Nanobody variants against the RNA-binding protein Hfq

The target is Hfq, a bacterial RNA-binding protein. The modelled site is mostly helical surface, bordered by loops. All structures here are computed, and each change's effect on binding is likewise calculated rather than measured.

Target sequence: MDEEKKIVILMTSGPRTPWRCASPFYIAALMAANDAEVEVFFNMDGTNLIRKGIAEKICPTGEGNCFPQNGQKPKTVYDFMRDAKLAGVRFYSCRQAVDSLGLSEEELIPELDGVVPASEFAIRAMEADKLIVF

Starting nanobody: QVQLQESGGGLVQAGGSLRLSCAASGYISSIFATGWYRQAPGKEREFVAAISHKGYALYADSVKGRFTISRDNAKNTVYLQMNSLKPEDTAVYYCAAKDILRLAGWAYWGQGTQVTVSS

Predicted complex (target, then binder):
């Protein structure tokens, strides 16, 4: 009987280091597409990625203008996050971080599966087969 | 090397229903997800819904509660059940597929099927 690997990603990178924001979700999606159970926990600057309107303005390379060449729309960090969700990746944010930013539920992206305390993250991280920090 | 064939479009009265189908053929073993986009004349193509091979689904806000995406793995076909149709749903609907090797984009597109909702 094959059991799925449980992988926890602590996402600490956000808009202040935009070049770090796309690859974690690309890698998460690949792992989930290969039958891993993948959860992403957003904390620190990463919390800003689950605010509505933020990730969709960030280029995957982290550099300036995302305008397309050859007429195609550029991909954004939000597109990578949505691809990860489609692959089955679950998104959680730290309650303390959300509260410290004063964010209401209406200001959070719909892809968020929950807001949980740091104690719940710690337990899930201890139970995971792999913990990856970005 | 992957072909996508849409079917099921047509003319329907407001409040009615249609079911679109997207059949995939060719080298489909790397196809991770299939979705639907739509484009009305003079407007940008917009996301409608997508479903992964594991059954995880995403919907645009404008269609939540009215549209349901599903898949039949045995037939390599994805369906979009469209209920409570409105005139603003009128568009060409395109099927698209994601390759596991290029998750950041949609690698394959169908030719489109017209959906027209009359008032």
């Amino acid at each position: 009987m094959d059991e799925e690997k449980k992988i926890v990603i602590l996402m600490t990178s956000g808009p202040r280091t935009p070049w770090r924001c796309a690859s974690p979700f690309y890698i998460a999606a690949l792992m989930a597409a290969n039958d891993a159970e993948v959860e992403v926990f957003f904390n620190m600057d990463g919390t800003n990625l689950i605010r509505k309107g933020i990730a969709e303005k960030i280029c995957p390379t982290g550099e300036g203008n995302c305008f397309p060449q050859n007429g195609q729309k550029p991909k954004t960090v939000y597109d990578f996050m949505r691809d990860a969700k489609l692959a089955g990746v679950r998104f959680y944010s730290c309650r303390q971080a959300v509260d410290s930013l004063g964010l209401s539920e209406e200001e959070l992206i719909p892809e968020l599966d929950g807001v949980v305390p740091a104690s719940e993250f710690a337990i899930r991280a201890m139970e995971a087969d792999k913990l990856i920090v970005f | 090397q992957v072909q996508l064939q849409e079917s099921g479009g047509g003319l329907v009265q407001a409040g009615g229903s249609l079911r679109l189908s997207c059949a995939a053929s060719g080298y489909i073993s790397s196809i991770f997800a299939t979705g639907w986009y739509r484009q009305a004349p003079g407007k940008e193509r917009e996301f409608v819904a997508a479903i992964s091979h594991k059954g995880y689904a995403l919907y645009a806000d404008s269609v939540k509660g009215r549209f349901t995406i599903s898949r039949d793995n045995a037939k390599n076909t994805v369906y979009l059940q469209m209920n409570s149709l409105k005139p603003e749903d009128t568009a060409v609907y395109y099927c698209a597929a994601k390759d596991i090797l290029r998750l950041a984009g949609w690698a394959y597109w169908g030719q489109g099927t017209q959906v027209t909702v009359s008032s």

Numbering is sequential along each chain, without an antibody scheme. Each mutant is made from, and compared with, the best design so far, called the parent.

Problem: The starting nanobody has no reliable modelled placement, so the contacts of its Gly105, in the CDR3 loop, are unknown. What does p.Gly105Gln do?

Solution: Predicted affinity rises, and this mutant becomes the parent. The glutamine has no consistent partner on the target, so contacts do not explain the gain. Replacing a flexible glycine may steady the loop.

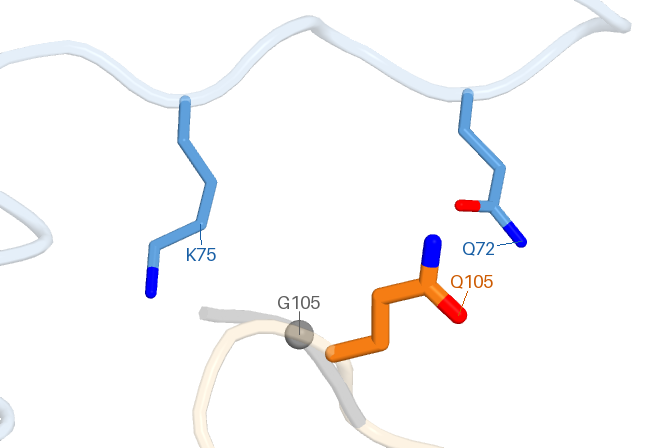
The change p.Gly105Gln, with the old residue gray, the new one orange, and target Gln72 and Lys75 blue. These views use one predicted model apiece and draw its polar contacts as dashes; some don't hold up in repeat predictions, and the text doesn't count them.

Problem: Binder Leu58, in CDR2, rests against target Arg82 and Leu86. How does p.Leu58Met fare?

Solution: Predicted binding is about the same, and the parent stays. Methionine meets the same residues, plausibly as a comparable hydrophobic partner, while binder Tyr56 loses contact with target Leu86.

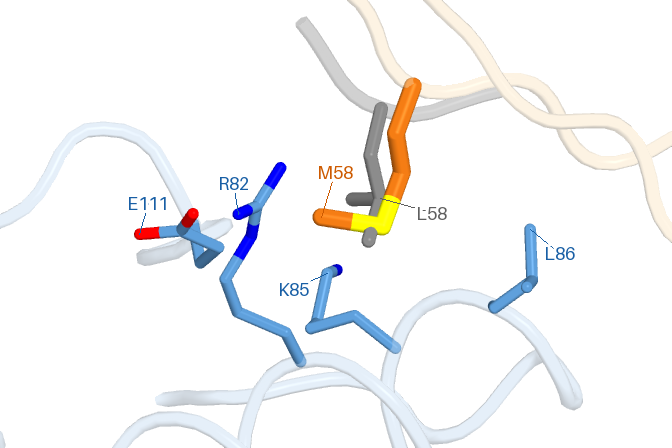
The change p.Leu58Met with target Arg82, Lys85, Leu86 and Glu111.

Problem: Binder Ser52, in CDR2, lies against target Leu86 and hydrogen-bonds to its backbone. What follows from p.Ser52Gly?

Solution: Predicted affinity is much higher, and the change is kept. Glycine only grazes Leu86. Binder Tyr56 shifts from target Leu86 and Ala87 to Lys85, and binder Lys54 loses a salt bridge to target Asp35. Removing the side chain may let CDR2 settle more comfortably, outweighing the lost polar bonds.

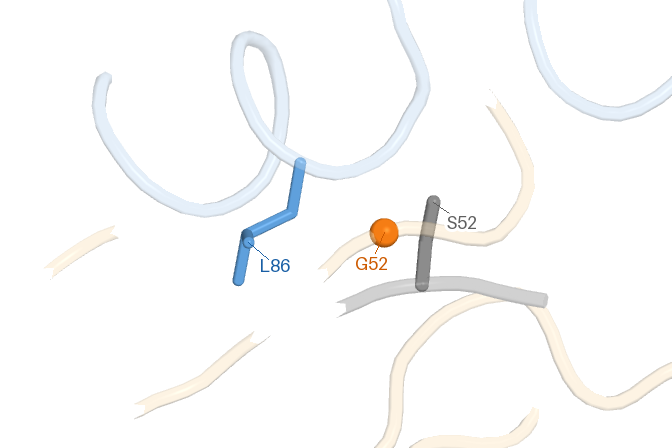
The change p.Ser52Gly with target Leu86.

Problem: In the Gly52 parent, binder Leu58 still contacts target Arg82 and Leu86. What does p.Leu58Met do here?

Solution: Predicted binding is improved, and Met58 is carried forward. It keeps both partners, while binder Tyr56 regains target Leu86 and binder Leu103 leaves target Leu30. Flexible, unbranched methionine may fit better once Gly52 is present, suggesting that a change's value depends on its neighbours.

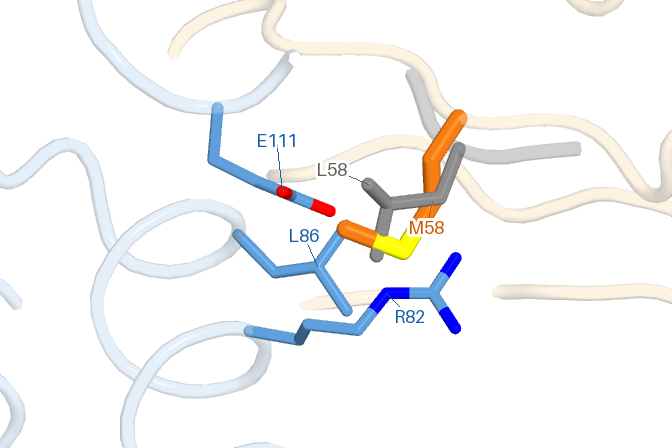
The change p.Leu58Met with target Arg82, Leu86 and Glu111.

Problem: Binder Gly52 makes only glancing contact with target Leu86. What happens with p.Gly52Met?

Solution: The mutant is far less likely to bind, by the model, so glycine stays. The nanobody can no longer be placed reliably. Since glycine also outranks serine, there is probably little room for a side chain here.

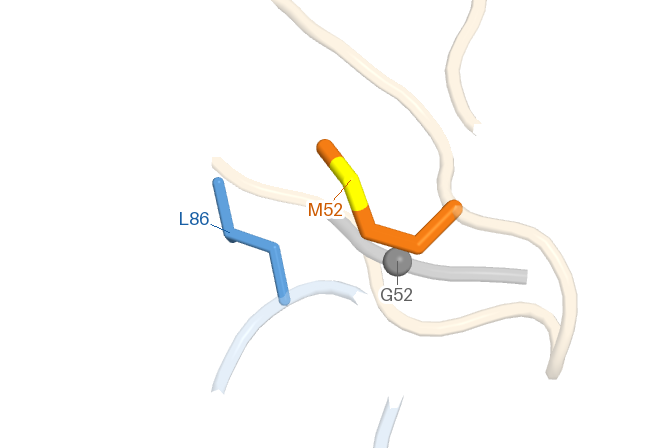
The change p.Gly52Met with target Leu86.

Problem: Binder Tyr56, in CDR2, lies across target Lys85 and Leu86. How does p.Tyr56Lys compare?

Solution: Predicted affinity falls, and the change is dropped. The new lysine touches Lys85 but not Leu86, and binder Met58 also reaches Lys85. Bringing two positive charges together probably adds to the cost of losing the ring.

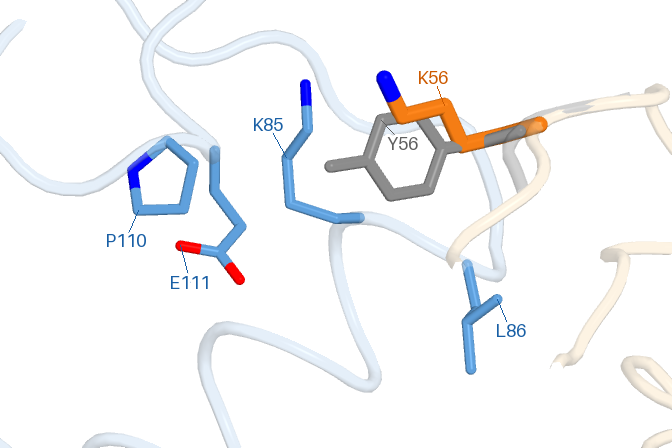
The change p.Tyr56Lys with target Lys85, Leu86, Pro110 and Glu111.

Problem: Binder Phe32, in CDR1, sits against target Leu86 and Ala87. What is the effect of p.Phe32Thr?

Solution: Predicted binding is reduced, so phenylalanine remains. Threonine merely brushes target Ala33 and Leu86, and contacts rearrange in CDR2 and CDR3. A small polar side chain seems unable to cover this apolar patch as the ring does.

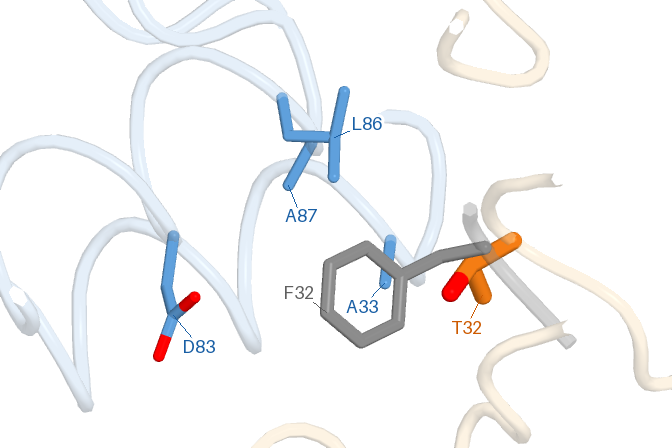
The change p.Phe32Thr with target Ala33, Asp83, Leu86 and Ala87.

Problem: With binder Tyr56 contacting target Lys85 and Leu86, what does p.Tyr56Leu do?

Solution: Predicted affinity is much lower, and tyrosine stays. Leucine retains only Lys85, and binder Leu103 loses its backbone hydrogen bond to target Lys75. Both replacements for tyrosine give up Leu86, suggesting that the ring's reach matters. The contacts do not explain why leucine costs more than lysine.

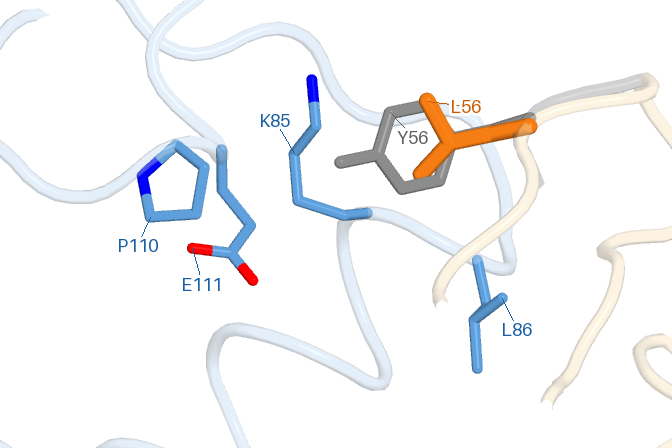
The change p.Tyr56Leu with target Lys85, Leu86, Pro110 and Glu111.

Problem: Binder Lys54, in CDR2, hydrogen-bonds to the backbone of target Ala32 and Ala36 and touches Gly88. How does p.Lys54Ile fare?

Solution: By the model, this mutant is less likely to bind, and it is set aside. Isoleucine still touches Gly88, but its side chain cannot donate hydrogen bonds, which probably accounts for the loss.

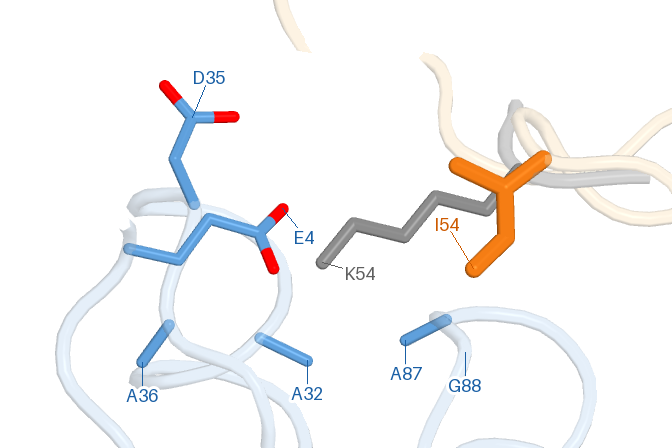
The change p.Lys54Ile with target Ala32, Asp35, Ala36 and Gly88.

Problem: Binder Leu103, in CDR3, leans on target Tyr26, and its backbone hydrogen-bonds to target Lys75. What comes of p.Leu103Asp?

Solution: Predicted affinity falls, leaving the parent in place. Aspartate touches Tyr26 and hydrogen-bonds to it, but the backbone bonds from binder positions 103 and 104 to Lys75 disappear. One new bond may not repay the cost of stripping water from a charge in a largely apolar spot.

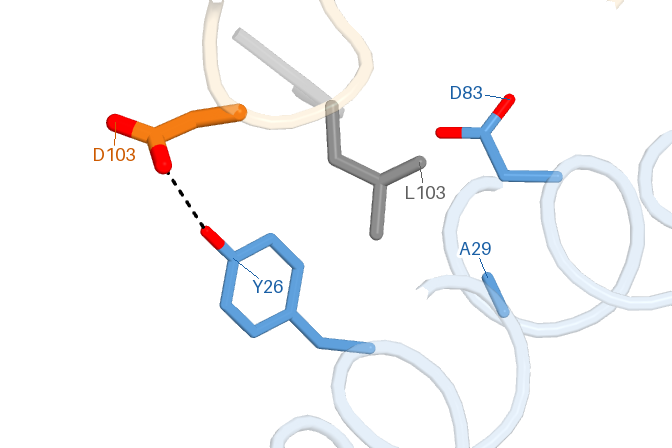
The change p.Leu103Asp with target Tyr26, Ala29 and Asp83.

Problem: Binder Lys98, in CDR3, forms a salt bridge with target Asp83 but also lies near the positive target Lys75. What does p.Lys98Gln do?

Solution: Predicted affinity is lower, so lysine is retained. Glutamine hydrogen-bonds to Asp83, while binder Leu103 gains target Leu30 and loses its bond to Lys75. The salt bridge appears to be worth more than relief from the nearby like charge.

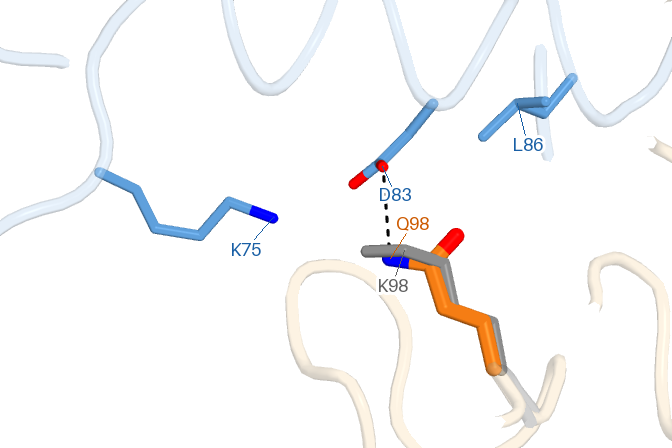
The change p.Lys98Gln with target Lys75, Asp83 and Leu86.

Problem: Binder Met58 lies along target Arg82 and Leu86. How does p.Met58Glu compare?

Solution: Predicted binding is reduced, and methionine stays. Glutamate keeps Leu86, loses Arg82 and sits near target Glu111. Repulsion between the two acids and poorer hydrophobic contact are likely causes.

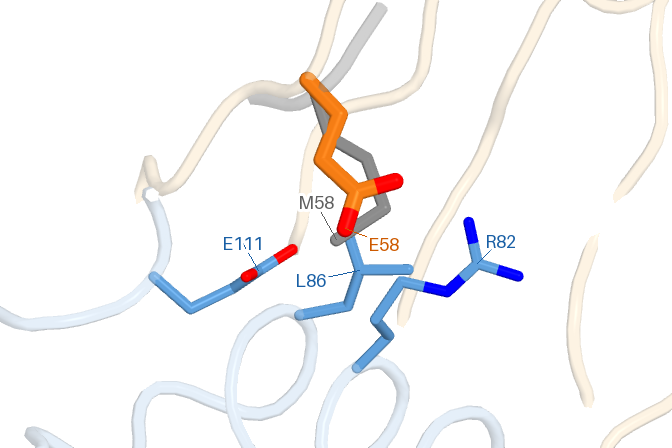
The change p.Met58Glu with target Arg82, Leu86 and Glu111.

Problem: Binder Gln105 now just skims target Lys75. What happens with p.Gln105Glu?

Solution: Predicted binding is essentially unchanged, and the parent stands. Glutamate makes only faint contact with target Gln69 and Lys75, so its charge probably matters little. Binder Leu103 loses its backbone bond to Lys75, while binder Ala104 gains one to target Asp83.

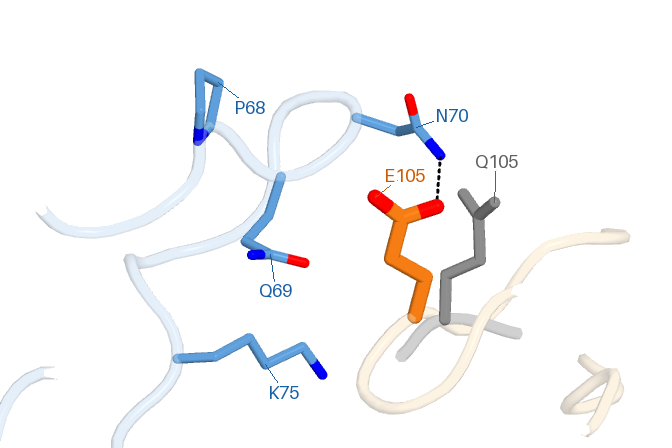
The change p.Gln105Glu with target Pro68, Gln69, Asn70 and Lys75.

Problem: Binder Leu103 meets target Tyr26 through its side chain and Lys75 through its backbone. What is the effect of p.Leu103Phe?

Solution: Predicted affinity holds roughly level, so leucine stays. The ring contacts target Tyr26, Ala29, Phe80 and Asp83. This position's bond to Lys75 is lost, and binder Ala104 gains a backbone bond to Asp83. The spot seems to accept either hydrophobic residue, with no net reward for broader contact.

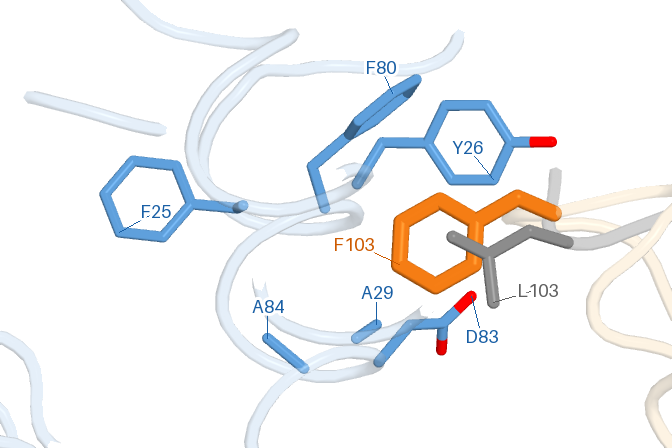
The change p.Leu103Phe with target Tyr26, Ala29, Phe80 and Asp83.

Problem: The binder's Ala33, in CDR1, touches target Leu86. What follows from p.Ala33Leu?

Solution: Predicted affinity falls sharply, and alanine is kept. Leucine reaches target Asp83 as well as Leu86, but binder Phe32, Tyr56 and Leu103 lose target Leu86, Lys85 and Lys75, respectively. Although new contacts form elsewhere, the extra bulk probably pushes the loops out of position.

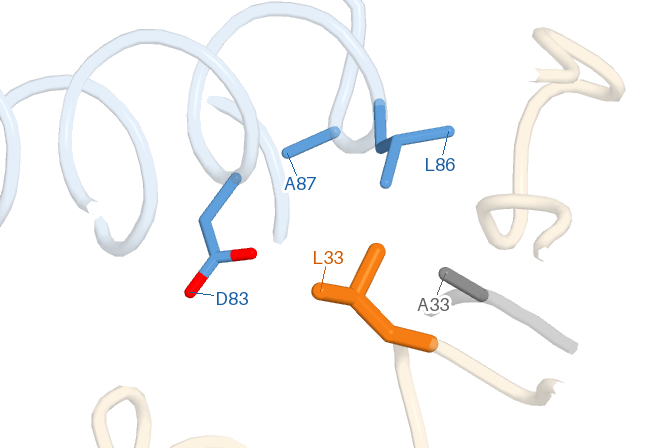
The change p.Ala33Leu with target Asp83, Leu86 and Ala87.

The best design overall is p.Ser52Gly + p.Leu58Met + p.Gly105Gln. Its predicted affinity is far higher than the starting nanobody's, and its interface is modelled with moderate confidence.

Final sequence: QVQLQESGGGLVQAGGSLRLSCAASGYISSIFATGWYRQAPGKEREFVAAIGHKGYAMYADSVKGRFTISRDNAKNTVYLQMNSLKPEDTAVYYCAAKDILRLAQWAYWGQGTQVTVSS

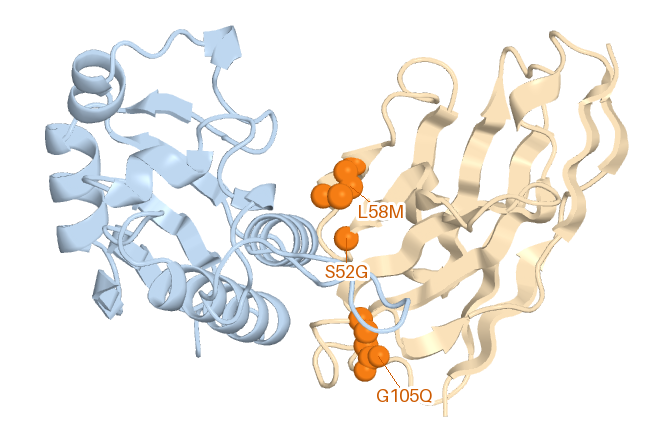
The final complex, with the target pale blue, the binder pale orange and the side chains that differ from the start as orange spheres.

The predictions favor a binder that surrounds target Leu86 with aromatic rings at 32 and 56, methionine at 58, and very small residues, alanine at 33 and glycine at 52. Beside this cluster, they favor lysine at 54 to bond with the target backbone and lysine at 98 to pair with target Asp83. Binder position 103 suits leucine or phenylalanine against target Tyr26, and 105 takes glutamine or glutamate. Binder Ala50 touches target Leu86, and binder Ile100 covers target Ala29, Leu30 and Ala33, though neither is varied here. By the model, a binder should avoid bulk at 33 or 52, loss of either ring or either lysine, and negative charge at 58 or 103.